The target was the Acb2/Tad1 hairpin domain-containing protein from Enterobacterales.

Target sequence: MSEAKPQDGSTVTGYRTLSHGEVGKMNQFKEISRQFIRLLREHADATHTETMSPDERFEAMEWIRQADMLMKQACMAACRSVTKPDIDC

Starting nanobody, numbered sequentially along the chain: EVQLVESGGGLVQPGGSLTLSCAASGFTVSDYNMAWYRQAPGKKRELVAAIYFPGGTDYMDSVKGRFTISRDNAKNSVYLQMNSLRAEDTAVYYCARWHGPGGSGLSWGQGTLVTVSS

A model of the two together, with the target as the first chain:
């Protein structure tokens, strides 16, 4: 786990020091995202063993790619809700 | 803007080989599911081979063992190596990117003609 260093807060607009509780919550969101993506990748691997036409498997793999992308986006948004950057940025 | 440019088609004898190339711009090929389709005159476009994010490939039964799909991330390109070509492989070959589920999410190139004839 990386060491969190306080910023003095004097030089970068829109950034602030995160509390221990805030860092912990962001780490919880990130861990859920990692677990989801691991399960999704295991599901993608298992799709090779299912009885499907190539067209059907191609479409299933596209849903899997979209889920991967959306989970990463959801995690990023959840983390931004904790850091609370300037609303006008 | 997304662009897919196929090349490498031509006239080849039965049993011959060709390599098709698909140069992509406007996106990173390794982030997407990519495929080759083909369309013979009077036929519907059909999936030939696919290469997936995060990995893996698929082939229609009639080309398994003869065709190989691959990609080169440094060149942002997708390839179809076609060996042991047969007359029934004659078609316009299209490179495709799937962009979101649902039928309207495919992007296509202009196609490259492969003719297998004596």
């Amino acid at each position: 786990m990386s060491e969190a260093k306080p910023q003095d807060g004097s030089t970068v607009t829109g950034y602030r020091t995160l509390s221990h509780g805030e860092v912990g919550k962001m780490n919880q969101f990130k861990e859920i995202s990692r677990q989801f993506i691991r399960l999704l990748r295991e599901h993608a691997d298992a799709t090779h063993t299912e009885t499907m036409s190539p067209d059907e498997r191609f479409e299933a793999m596209e849903w899997i790619r979209q889920a991967d992308m959306l989970m990463k986006q959801a995690c990023m948004a959840a983390c931004r809700s904790v850091t609370k950057p300037d609303i006008d940025c | 803007e997304v662009q897919l440019v196929e090349s490498g088609g031509g006239l080849v004898q039965p049993g011959g080989s060709l390599t098709l190339s698909c140069a992509a711009s406007g996106f990173t090929v390794s982030d997407y599911n990519m495929a080759w389709y083909r369309q013979a005159p009077g036929k519907k476009r059909e999936l030939v081979a696919a290469i997936y994010f995060p990995g893996g490939t698929d082939y229609m039964d009639s080309v398994k063992g003869r065709f190989t799909i691959s990609r080169d991330n440094a060149k942002n390109s997708v390839y179809l190596q076609m060996n042991s070509l047969r007359a029934e492989d004659t078609a316009v070959y299209y490179c495709a990117r799937w962009h979101g589920p649902g039928g309207s999410g495919l992007s296509w190139g202009q196609g490259t003609l492969v003719t297998v004839s004596s």

Every structure and every effect on binding described here was predicted computationally, and none was measured.

The first mutant, Y52R in CDR2, was a poorer predicted binder than the starting design, which remained the baseline. The tyrosine had rested against target F58 and M61, two hydrophobic residues on a helix. The arginine could not be placed reliably, so its contacts offer no explanation, although a charged group may be unwelcome beside such a nonpolar surface.

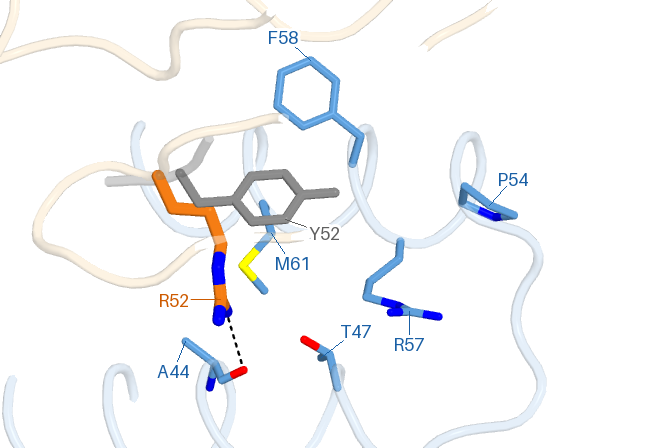
Y52R among target A44, T47, P54, R57, F58 and M61, with the old side chain in gray, the new one in orange and target residues in blue. Only one of the repeated predictions is pictured each time, with dashes for its possible hydrogen bonds; the description keeps to bonds found in a majority of the models.

W98G, in CDR3, was expected to enhance affinity greatly. The tryptophan had lain against target F58, E59 and E62, whereas the glycine only grazed F58 and E62. Around it, however, the backbone of binder H99 gained a hydrogen bond to target E62, that of binder G102 gained one to target E59, and framework L47 came into contact with target F58. The indole had probably been in the way, and removing it may have let the loop offer its backbone amides to the glutamates. This mutant became the baseline.

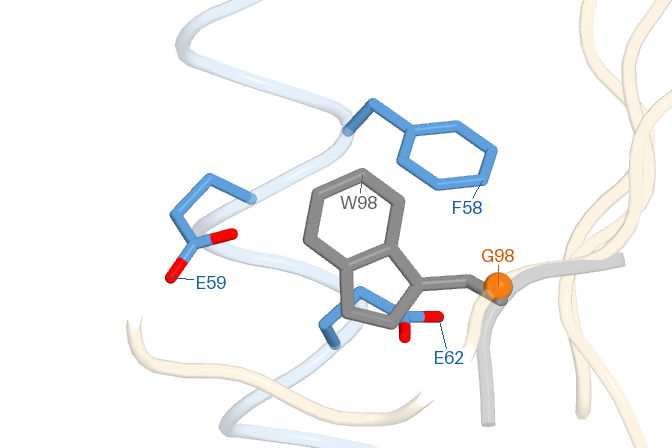
W98G, shown with target F58, E59 and E62.

Adding P54T in CDR2 made predicted binding stronger again. The proline had leaned on target R41, while the threonine made only glancing contact with R41, A44 and M61. The gain appeared next door, where binder F53 now reached target M61 and I64. Releasing the proline's constraint on the backbone plausibly let that ring settle onto the hydrophobic side of the helix. The baseline now carried both W98G and P54T.

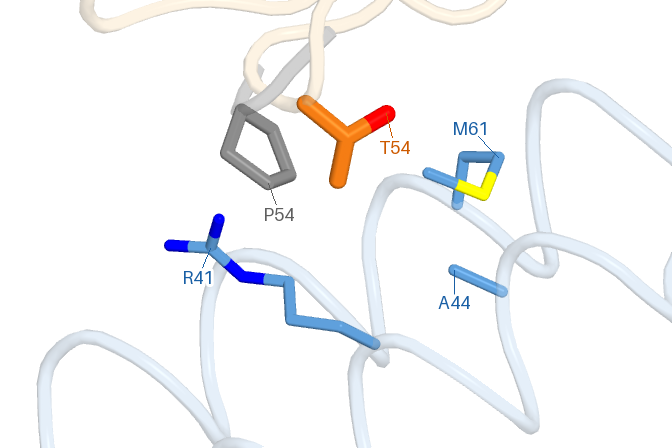
P54T beside target R41, A44 and M61.

The CDR1 edit N33Y was expected to reduce affinity and was not kept. The asparagine had sat against target F58 and M61, hydrogen bonding to the M61 backbone and to E62. Tyrosine retained only the F58 contact. Binder A35 and L47 also came away from target F58, and the backbone of binder D31 lost a hydrogen bond to target R65. New contacts from binder Y52 to target R57 and from binder T54 to target M61 did not compensate, and the ring was probably too large for the site.

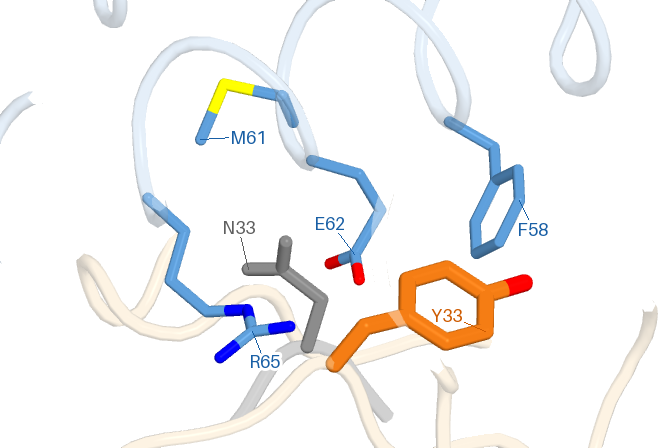
N33Y with target F58, M61, E62 and R65.

With N33T, predicted binding was much weaker than for the baseline. Threonine still touched target F58 and hydrogen bonded to E62, but it let go of M61. Binder A35 lost target F58, and the backbone bonds from binder D31 to target R65 and binder H99 to target E62 disappeared, against gains at binder Y52 and D58. Since threonine is small, its branch close to the backbone is a likelier cause than overall bulk.

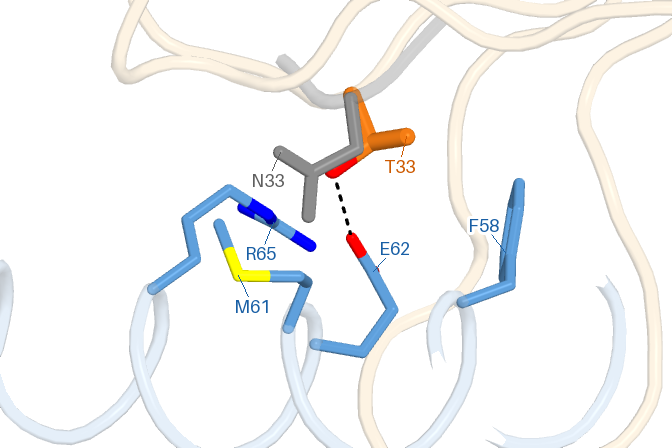
N33T, shown against target F58, M61, E62 and R65.

P101L, in CDR3, was predicted to be tolerated but no improvement, so the baseline stood. Proline had contacted target E62, W63 and Q66, and leucine kept only Q66. Meanwhile the backbone of binder G102 switched its hydrogen bond from target E59 to Q66, suggesting that this part of the loop could exchange polar partners at little cost.

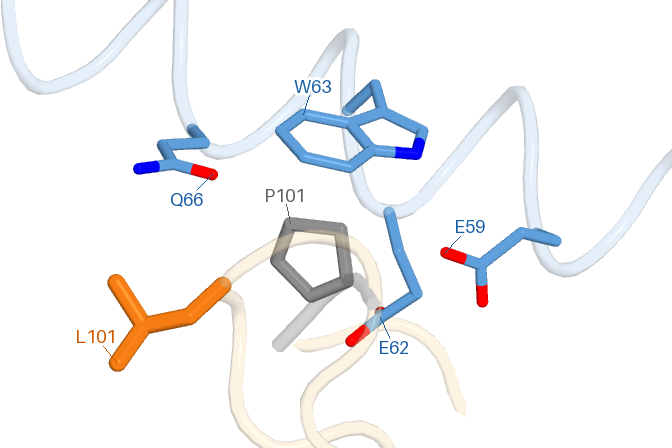
P101L near target E59, E62, W63 and Q66.

Y32I, in CDR1, left predicted affinity about where it was. The tyrosine had lain along target R65, which the isoleucine scarcely reached. An aromatic ring can pair favorably with arginine, but this pairing apparently contributed little. The baseline kept its tyrosine.

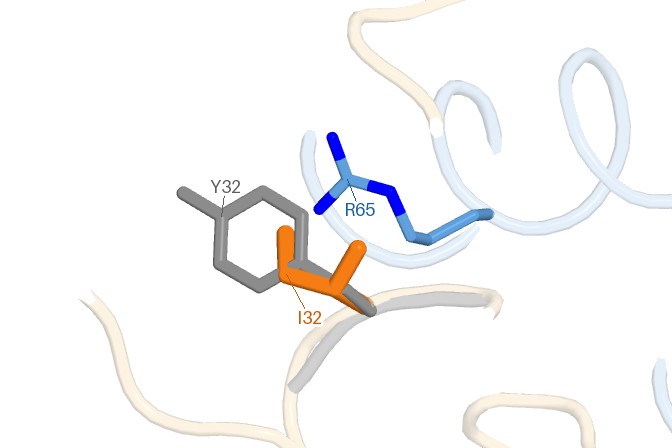
Y32I next to target R65.

The T57Y mutant was expected to bind about as well as the baseline and was not carried forward. Threonine and tyrosine alike only brushed target H48. This CDR2 position seemed to lie at the rim of the interface, where a larger side chain found nothing more to hold.

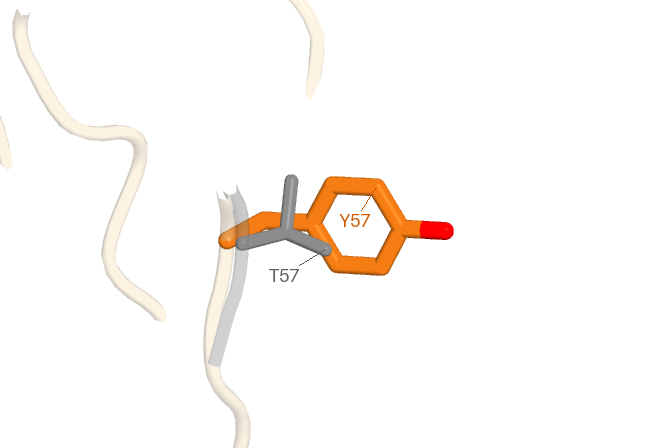
T57Y, with no target residue near enough to be drawn.

N33D was predicted to be neutral, and the asparagine stayed. Aspartate fitted against target F58, M61 and E62 and hydrogen bonded to the E62 backbone, in place of the asparagine's hydrogen bonds. It also put a negative charge near that glutamate, and the bond from binder D31 to target R65 was lost, with no evident net penalty. Because aspartate has nearly the same shape as asparagine, fit appeared to matter more here than any particular hydrogen bond.

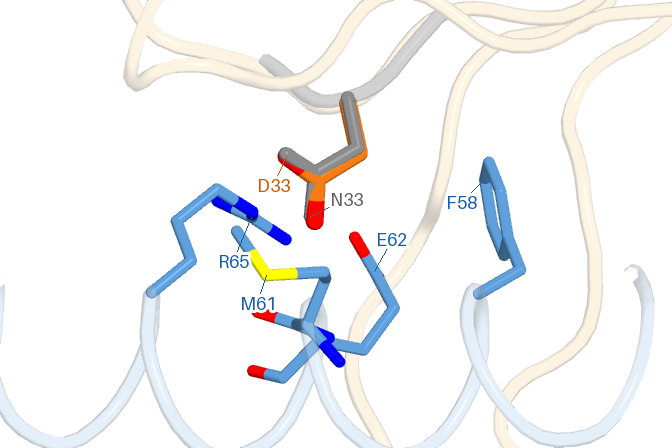
N33D among target F58, M61, E62 and R65.

P101Q made no appreciable difference to predicted binding and was not adopted. Like leucine, glutamine held on to target Q66 while giving up E62 and W63. The backbone of binder G102 again traded target E59 for Q66, and that of binder G100 found target R65. These new hydrogen bonds may have offset the proline's lost contacts.

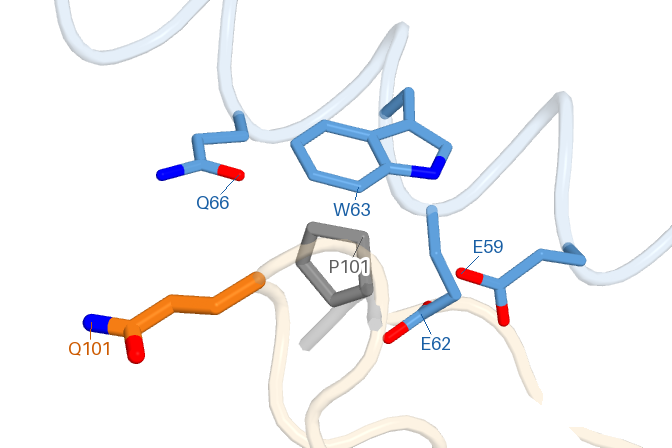
P101Q alongside target E59, E62, W63 and Q66.

The CDR2 mutant F53S was a far poorer predicted binder than the baseline. Phenylalanine had spread across target M61, I64, R65 and D68, spanning successive turns of the helix, whereas serine came only just within reach of R65. A new hydrogen bond from binder D58 to target H48 did not rescue it. The likely cost was the uncovering of a broad patch of hydrophobic side chains and the aliphatic stems of charged ones, which a small polar residue cannot bury.

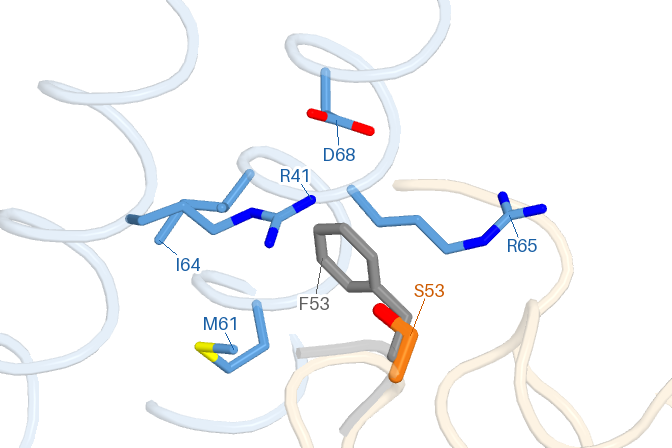
F53S with target R41, M61, I64, R65 and D68.

L106H, in CDR3, was expected to leave affinity essentially unchanged. Both leucine and histidine sat against target F58, and nothing else was gained or lost. The imidazole ring seemed an adequate substitute for the aliphatic side chain, but the baseline retained leucine.

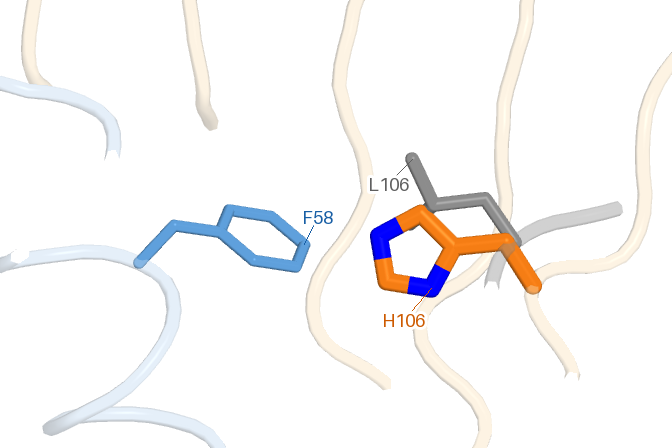
L106H beside target F58.

The N33S mutant was expected to be a weaker binder than the baseline. Serine preserved the contact with target F58 and the hydrogen bond to E62, but no longer reached M61. The neighboring contacts shifted as well: binder H99 made new ones with target E59, E62 and R65, while binder G100 and P101 lost theirs with E62 and binder D31 lost its bond to R65. Serine was probably too short to fill the site. It cost less than threonine, which made the same direct contacts, again pointing to a separate penalty for branching.

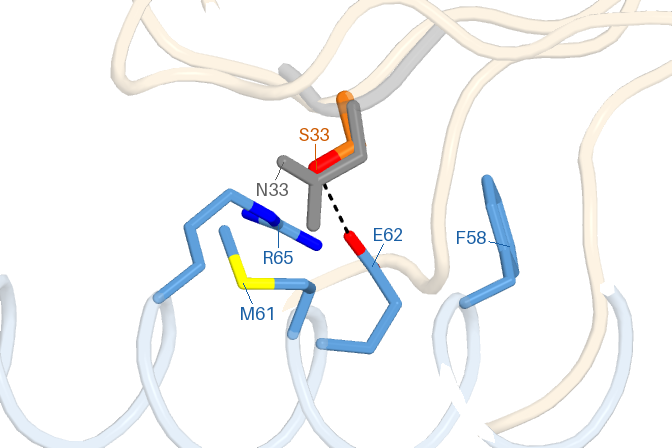
N33S near target F58, M61, E62 and R65.

N33I was predicted to be severely damaging and was also dropped. Isoleucine touched target F58, M61 and E62 but formed no hydrogen bonds. As with threonine, binder A35 parted from target F58 and binder D58 moved against target P54. Reaching M61 was therefore not sufficient. Isoleucine and threonine differ in polarity but both branch at the beta carbon, and their similarly large losses suggest that this shape disturbed how the nanobody sat on the helix.

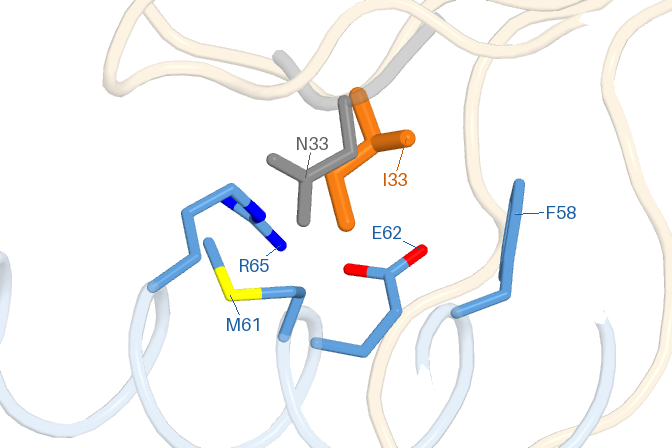
N33I alongside target F58, M61, E62 and R65.

Y52A was predicted to be tolerated, with no gain to displace the baseline. Alanine kept the contact with target M61 and gave up the one with F58, so the aromatic ring appeared dispensable. This suggests that the earlier Y52R mutant suffered from the arginine it introduced more than from the tyrosine it removed, although the two edits were made on different baselines.

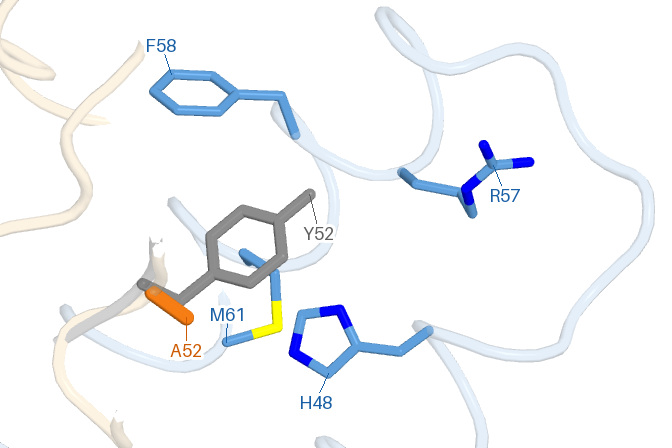
Y52A, shown with target H48, R57, F58 and M61.

The P101Y mutant was neither a better nor a poorer predicted binder, and the proline remained. Despite its size, tyrosine contacted only target Q66, leaving E62 and W63. The backbone of binder G100 gained a hydrogen bond to target R65 as that of binder G102 lost its bond to target E59, apparently an even exchange overall.

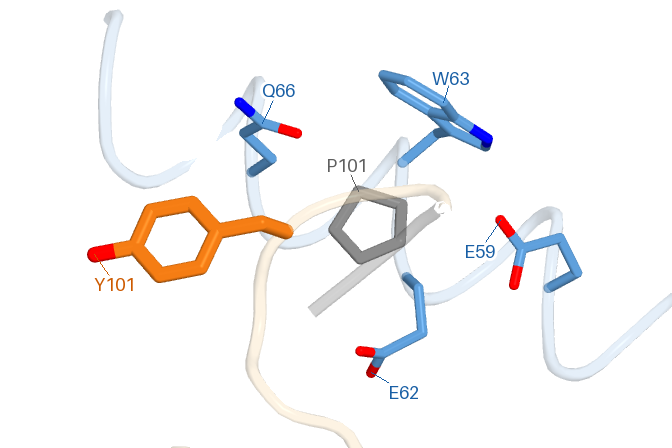
P101Y with target E59, E62, W63 and Q66.

With P101H, expected affinity again stayed close to the baseline, and the edit was not kept. Histidine merely skimmed target E62 and Q66 and lost W63. Along the binder backbone, G100 bonded to target R65, G102 moved from target E59 to Q66, and G103 took up E59. That such different side chains fared alike suggests that this stretch of CDR3 bound mainly through its backbone.

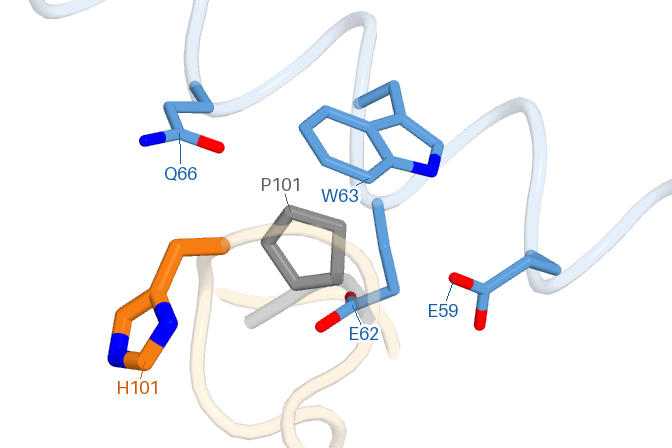
P101H among target E59, E62, W63 and Q66.

The best design overall carried W98G and P54T. It was a far better predicted binder than the starting nanobody, with an interface modelled at moderate confidence.

Final sequence: EVQLVESGGGLVQPGGSLTLSCAASGFTVSDYNMAWYRQAPGKKRELVAAIYFTGGTDYMDSVKGRFTISRDNAKNSVYLQMNSLRAEDTAVYYCARGHGPGGSGLSWGQGTLVTVSS

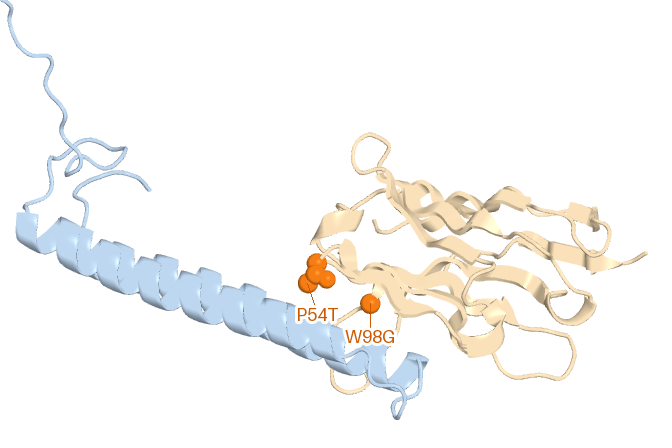
The whole final complex, with the target in pale blue, the binder in pale orange and the edited residues, W98G and P54T, as orange spheres.

Taken together, the predictions favored a binder that covers the hydrophobic helical surface of target F58, M61 and I64 and offers backbone hydrogen bonds to the neighboring E59, E62 and R65. Among the binder side chains tested, positions 53 and 33 mattered most. Position 53 favored a large hydrophobic ring over a small polar residue, and that ring reached more of the helix with threonine than with proline at 54. Position 33 favored the compact, polar shape of asparagine or aspartate. In CDR3, glycine at 98 was much preferred to tryptophan, probably because it let the backbone of residues 99 to 102 approach the target's glutamates.

Binder positions 32, 57, 101 and 106 accepted the substitutions tried without predicted benefit, as did 52 with alanine. The modelled contacts of binder A35, L47 and A50 with target F58, and the salt bridge from binder D58 to target R57, were never tested directly. The predictions argued against bulk at 98, proline at 54, serine at 53 and arginine at 52, and against a residue at 33 that is too large, too short or, above all, beta-branched.